Biochemist: What is this site with a tryptophan among its helices?

Structural biologist: It belongs to acetylglutamate kinase from a Clostridiales bacterium, possibly just one domain. All structures and outcomes here are computed: a prediction decides each verdict, with no assay behind it.

Biochemist: The target sequence is: MNNSEGLHRYISNSIRMLWMQHSEWTRMAFTSIIFKNPDEKEVLQRLLRNPVDFSYFLSNFVGWQTAFSFGDLLTEHLNLATALVRATMPNNTEEAEKINKQLYENADRISALLSSAKPCCNYDEWKTMLYRHLDLAKKMASEMINGDYEESIRTYDNFEAEAMLMADMMTECLLYCSTIR

The starting 75-residue minibinder is: MKLSKENEKKVKELAEKLLELIKNVLSSEGYKEYKKESEEVVKKVVEDNPELPEEAAEEAFRLAMDELMEKLDKM

Backbone model:
């Protein structure tokens, strides 16, 4: 394996790990919130570390300001996602619709940040991927709230697969536009 | 680049505030207030370093993240 292939594998493995942890801890957080598990605080604290880990890794490719901004937007994303679950549980439709709008607007800002940081990161492709990610997260949470547990597991598998596609897209746009190419 | 003692203190205080929000599970209101403070701190750092404003912002973000990560690793 030459140095270029080794670096690509390292980047790909690292970004896939970050998005996998994002997916896994999101599911665990939804579980703890919806079923009122006693570990809710600790699980949410662990989930909220994920944006910090992303910032540290991405700083190697986009600088600290962009990396911090991505972590900041991802933190907001996680806050809005968990707030949406909490609003949905008691059928507070008005609050849920307000949070839902903010969640998709946040995805637009993430897409804009990435596309402005690297020309190979396409705004519309990121928006499409992030909207599908959000759609799947909402579907999964709704299924868990409604007791459709078998469906929620199948939705999680799709959610995780979507996250891996996002991870691979992130690797491509960072690697193909970085000074290492 | 080295930030002034005053700039470093403000950046480290910002990192501590974000750590507290993580530890207490972020509220929408708490996060909004943190964001306002974050913008004010970065603005002050940039204003205090007019010759190299982008470098100063980069160092502020690096210092905030280093401080935050150090504290997270101790939890």
């Amino acid at each position: 394996m030459n140095n270029s292939e080794g670096l690509h594998r390292y980047i790909s493995n690292s970004i896939r790990m970050l998005w996998m942890q994002h997916s896994e801890w999101t599911r665990m957080a939804f579980t703890s919130i919806i079923f009122k598990n006693p570990d809710e605080k600790e699980v949410l604290q662990r989930l909220l570390r994920n944006p910090v880990d992303f910032s540290y890794f991405l700083s190697n490719f986009v600088g600290w300001q962009t990396a911090f901004s991505f972590g900041d937007l991802l933190t907001e994303h996680l806050n809005l996602a968990t707030a949406l679950v909490r609003a949905t549980m008691p059928n507070n439709t008005e609050e849920a619709e307000k949070i839902n709008k903010q969640l998709y607007e946040n995805a637009d800002r993430i897409s804009a940040l990435l596309s402005s940081a690297k020309p190979c990161c396409n705004y519309d492709e990121w928006k499409t991927m992030l909207y599908r990610h959000l759609d799947l997260a909402k579907k999964m949470a709704s299924e868990m709230i409604n007791g459709d547990y078998e469906e929620s597991i199948r939705t999680y598998d799709n959610f995780e697969a979507e996250a891996m596609l996002m991870a691979d897209m992130m690797t491509e746009c960072l690697l193909y536009c970085s000074t290492i190419r | 680049m080295k930030l002034s003692k005053e700039n470093e203190k403000k950046v480290k205080e910002l990192a501590e505030k974000l750590l507290e929000l993580i530890k207490n599970v972020l509220s929408s209101e708490g996060y909004k207030e943190y964001k306002k403070e974050s913008e004010e701190v970065v603005k002050k750092v940039v204003e205090d370093n007019p010759e190299l404003p982008e470098e100063a912002a980069e160092e502020a973000f690096r210092l905030a993240m280093d401080e935050l990560m150090e504290k997270l690793d101790k939890m």

Each substitution goes into the reference, the best binder so far. Binder Phe61, in helix 3, packs against target Trp64, Gln65 and Phe68. Does F61K leave affinity intact?

Structural biologist: No, predicted affinity drops sharply, and no reliable complex emerges. A charged lysine probably cannot replace a ring against that aromatic surface.

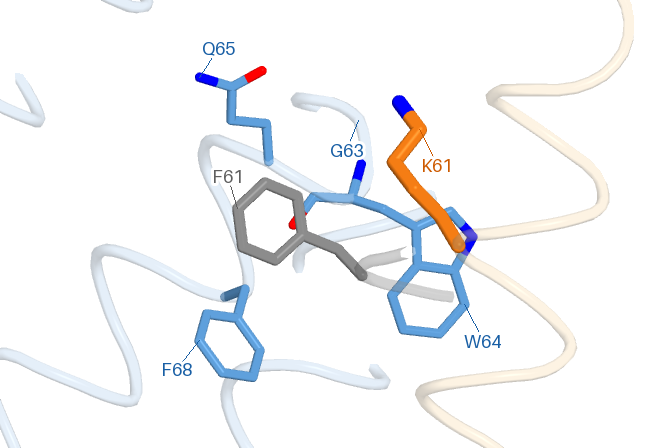
F61K overlaid on the earlier pose near target Trp64, Gln65 and Phe68, with the old side chain gray, the new orange and target residues blue. Throughout, dashed lines are the polar contacts of just the one model drawn; the text follows the consensus of the predictions, so the two can differ.

Biochemist: Met65, in the same helix, touches target Val52, Tyr56, Trp64 and Phe68, with a backbone hydrogen bond to Tyr56. What does M65Y do?

Structural biologist: It raises predicted affinity and becomes the reference. The tyrosine packs against those three aromatics and hydrogen-bonds to Tyr56's backbone, so a ring may suit this patch. The pose also shifts, bringing helix 1 against target Trp64 and Phe68.

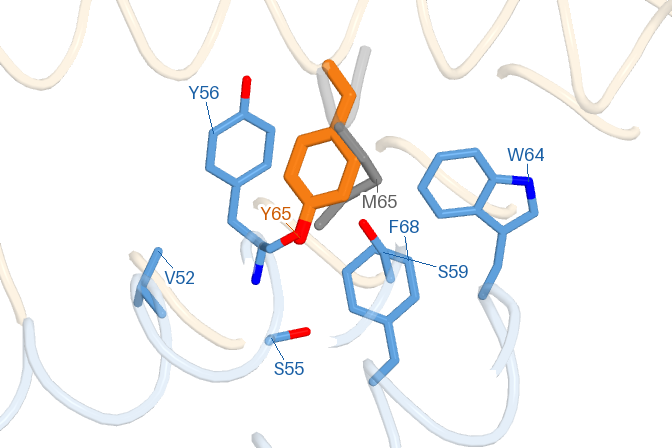
M65Y near target Tyr56, Trp64 and Phe68, with the old binder overlaid on the new pose.

Biochemist: Phe61 now rests on target Trp64 and Phe68. Would I regret ordering F61A?

Structural biologist: Probably; predicted binding gets much worse, with no dependable pose. Alanine adds no charge, so losing the ring's packing seems damaging enough.

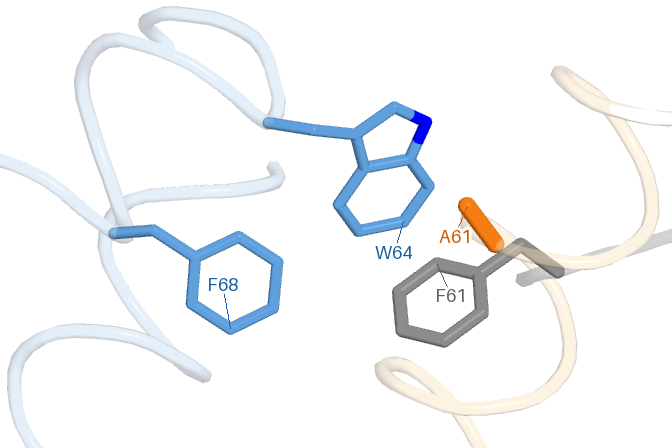
F61A overlaid on the earlier pose beside target Trp64 and Phe68.

Biochemist: With Tyr65 in place and Phe61 on those same rings, does F61K preserve affinity?

Structural biologist: No, computed affinity falls steeply, and the placement is again uncertain. Tyr65 apparently cannot make up for the missing phenylalanine.

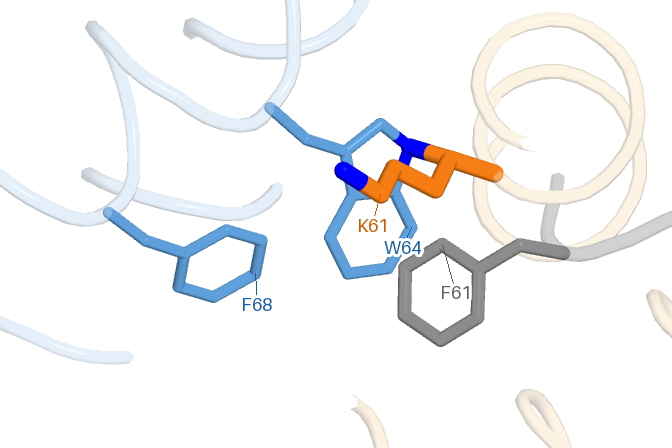
F61K beside target Trp64 and Phe68.

Biochemist: Val25, in the loop after helix 1, touches target Leu48 and Arg49. What does V25Q do?

Structural biologist: It reduces predicted affinity. Glutamine meets target Leu44 instead, and the binder shifts, losing helix 1's contacts with Trp64 and Phe68. A polar amide may suit these leucines less well than valine.

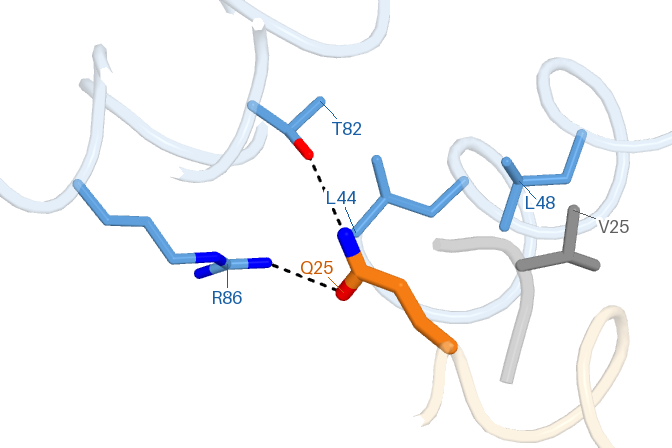
V25Q near target Leu44 and Leu48, with the old binder overlaid on the new pose.

Biochemist: Lys17, in helix 1, lies against target Phe68. Is K17Y an order I'd regret?

Structural biologist: Probably; modelled binding is far weaker, without a trustworthy pose. Perhaps a rigid ring cannot fit where flexible lysine does, even beside an aromatic partner.

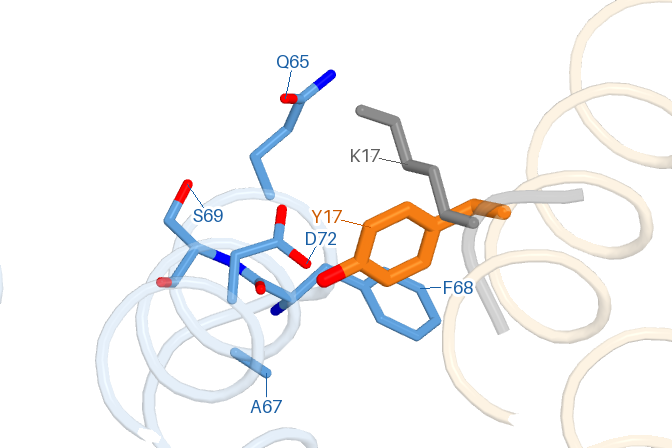
K17Y overlaid on the earlier pose near target Gln65, Phe68 and Asp72.

Biochemist: Loop residue Leu26 makes a backbone hydrogen bond to target Gln45. Does affinity survive L26M?

Structural biologist: No, predicted affinity plunges, and the binder finds no convincing position. Methionine could make the same backbone bond, so the contacts don't explain this.

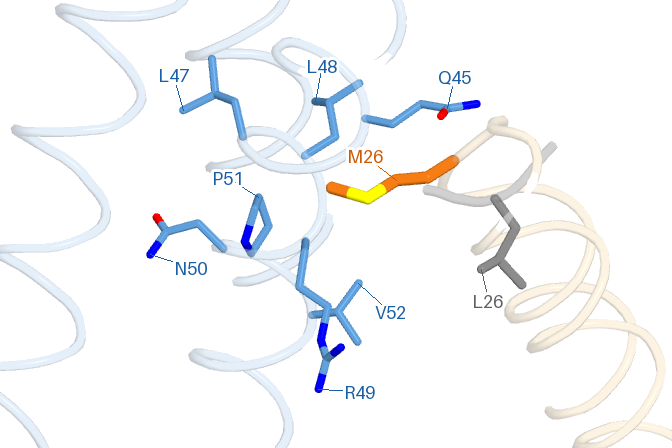
L26M overlaid on the earlier pose near target Gln45, Leu48 and Arg49.

Biochemist: Its neighbor Ser27 only grazes target Gln45. What does S27L do?

Structural biologist: It greatly reduces predicted affinity, leaving the docking uncertain. So faint a contact explains little, though the loop may need something small or polar here.

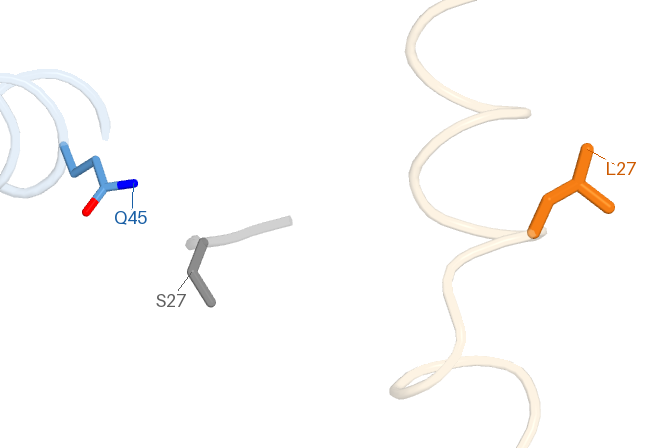
S27L overlaid on the earlier pose beside target Gln45.

Biochemist: Back to Leu26 and its backbone bond to target Gln45. Would I regret L26G?

Structural biologist: No, predicted binding improves greatly, making this the reference. Glycine has no lasting target contact, but the pose shifts: binder Ile22 and Lys23 engage target Gln45, and Val25 meets Leu44, while helix 1 gives up its contacts with Trp64 and Phe68. Glycine may allow a loop shape that leucine and methionine resist.

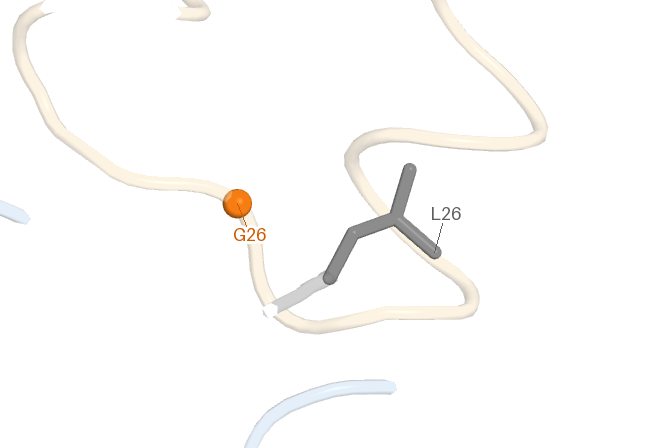
L26G, with the old binder overlaid on the new pose and no target residue near enough to draw.

Biochemist: Ser38, in helix 2, just brushes target Phe68. Does S38Q leave affinity intact?

Structural biologist: No, predicted affinity drops. Glutamine only skims target Asp72, while binder Phe61 loses contact with target Ser55 and Ser59. The longer side chain may disturb nearby packing.

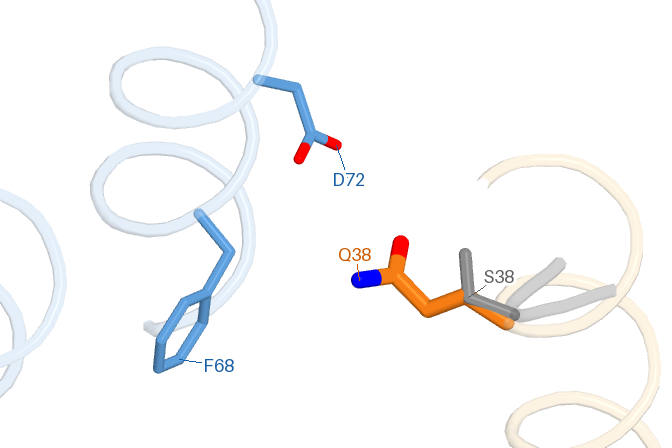
S38Q near target Phe68 and Asp72.

Biochemist: Ser28, also in helix 2, scarcely reaches target Asn79. What does S28N do?

Structural biologist: It raises predicted affinity and is carried forward. Asparagine packs against target Glu76 and Asn79 and hydrogen-bonds to the latter. Its amide seems just long enough to reach this polar patch.

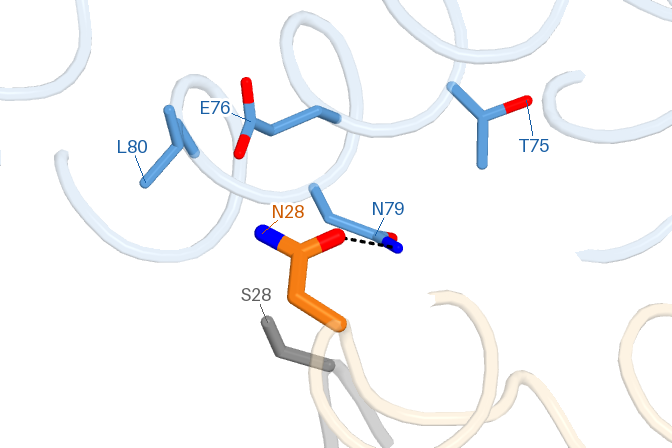
S28N near target Glu76 and Asn79.

Biochemist: Tyr65 now sits against target Val52, Ser55, Tyr56 and Phe68. Would I regret Y65M?

Structural biologist: Probably; predicted binding gets much worse. Methionine touches Val52, Trp64 and Phe68 but misses Ser55 and Tyr56. Binder Glu58 gains hydrogen bonds to the target backbone, yet Ile22, Asn28 and Lys35 lose packing. The ring may help seat the whole binder.

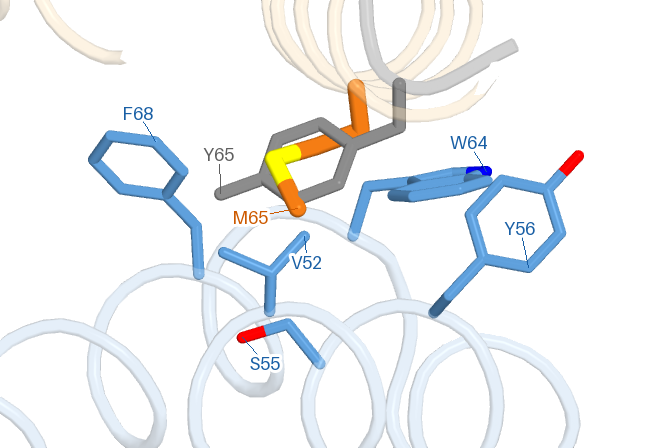
Y65M among target Val52, Tyr56, Trp64 and Phe68.

Biochemist: Does Y65L, at that same patch, maintain affinity?

Structural biologist: No, computed affinity falls a long way. Leucine reaches target Ser55, Tyr56, Trp64 and Phe68 but not Val52, and binder Asn28 loses its hydrogen bond. Hydrophobicity alone appears insufficient.

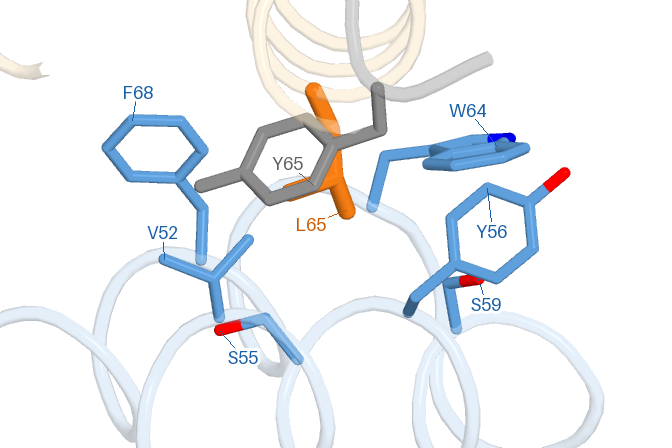
Y65L among target Ser55, Tyr56, Trp64 and Phe68.

Biochemist: Asn28 packs against target Glu76 and Asn79, hydrogen-bonding to Asn79. What does N28R do?

Structural biologist: It sharply reduces predicted affinity. Arginine still touches Asn79 but loses Glu76 and hydrogen-bonds to target Gln102 instead. It probably overshoots where serine falls short.

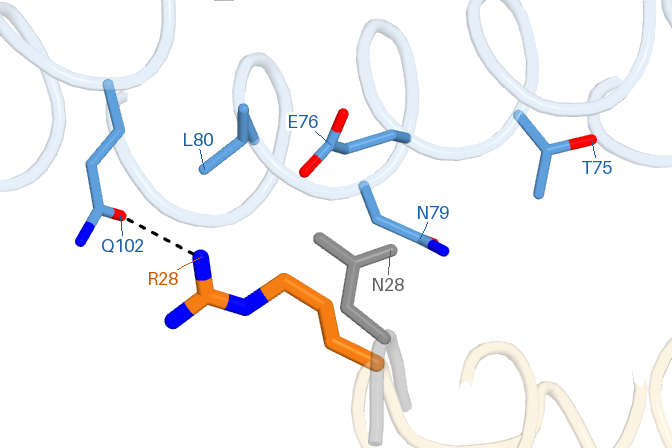
N28R near target Glu76, Asn79 and Gln102.

Biochemist: Arg62, in helix 3, has no persistent target contact here. Would I regret R62K?

Structural biologist: Not really; predicted binding is about the same, so the reference stays. Lysine makes no lasting contact either and keeps the charge, which likely explains the tolerance.

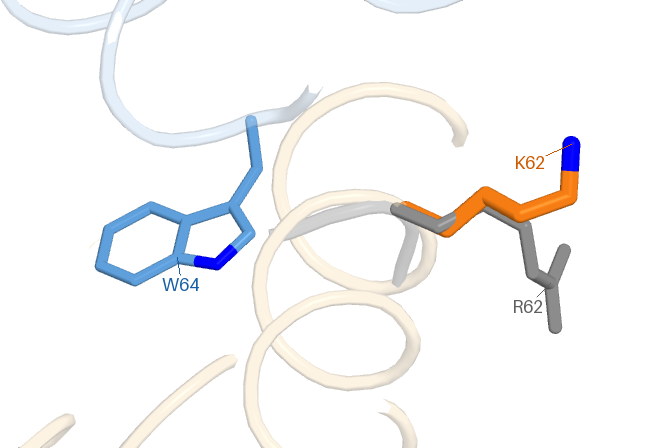
R62K near target Trp64.

Biochemist: Tyr31, in helix 2, leans on target Thr75. Does Y31M leave affinity intact?

Structural biologist: No, predicted affinity drops heavily, and no credible pose remains. The ring may brace the interface in a way flexible methionine cannot.

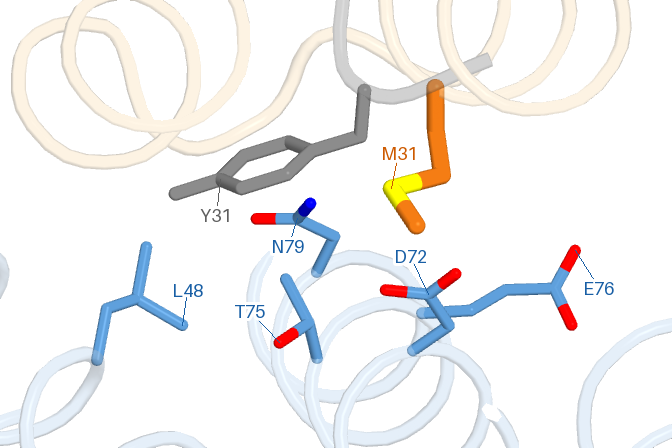
Y31M overlaid view of the site near target Asp72, Thr75 and Glu76.

Biochemist: And what does Y65K do, given Tyr65's packing against target Val52, Ser55, Tyr56 and Phe68?

Structural biologist: It greatly reduces predicted affinity. Lysine retains only Tyr56, and binder Asn28 slips off target Glu76. A slender, charged side chain probably covers this largely nonpolar patch poorly.

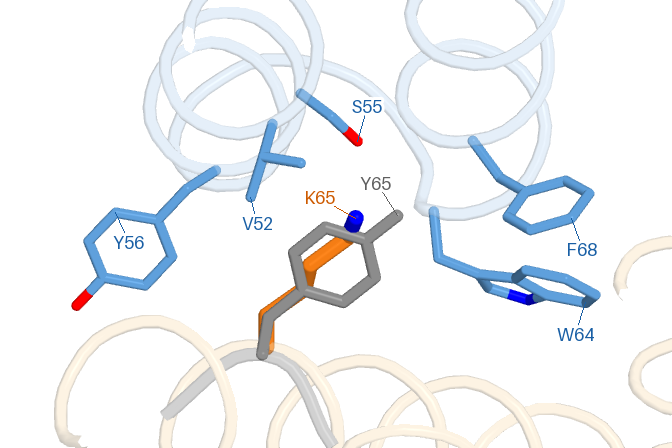
Y65K among target Val52, Ser55, Tyr56 and Phe68.

Biochemist: Which design comes out best?

Structural biologist: The one carrying M65Y, L26G and S28N, with a confidently modelled interface and predicted binding far above the starting design's: MKLSKENEKKVKELAEKLLELIKNVGSNEGYKEYKKESEEVVKKVVEDNPELPEEAAEEAFRLAYDELMEKLDKM

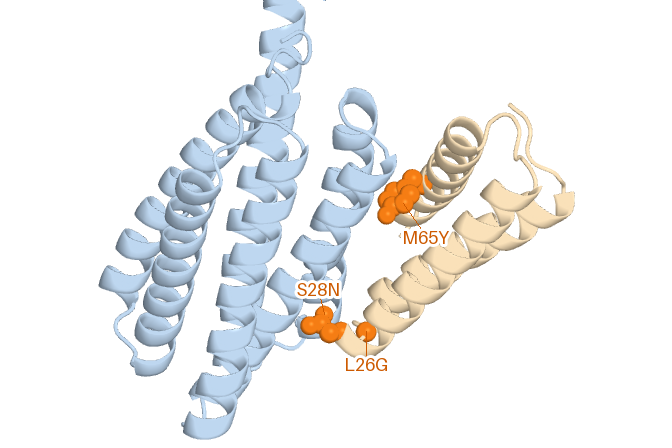
The whole final complex, with the target pale blue, the binder pale orange and side chains that differ from the start as orange spheres.

Biochemist: So what does this target want from a binder?

Structural biologist: The predictions favor aromatic rings on helix 3: Phe61 against target Trp64 and Phe68, and Tyr65 against Val52, Ser55, Tyr56 and Phe68. On helix 2, they favor Tyr31 against target Thr75 and a short amide at position 28 to pair with Asn79. In the loop, they favor glycine at 26, apparently letting its neighbors settle against target Leu44 and Gln45. Salt bridges from binder Lys35 to target Asp72 and binder Asp73 to target Arg49 also feature, though no substitution tests them.

Position 62 tolerates lysine. The predictions argue against replacing the rings at 31, 61 or 65 with aliphatic or charged side chains, and against glutamine at 38 or arginine at 28. In the pose preceding L26G, they also disfavor tyrosine at 17, glutamine at 25, methionine at 26 and leucine at 27.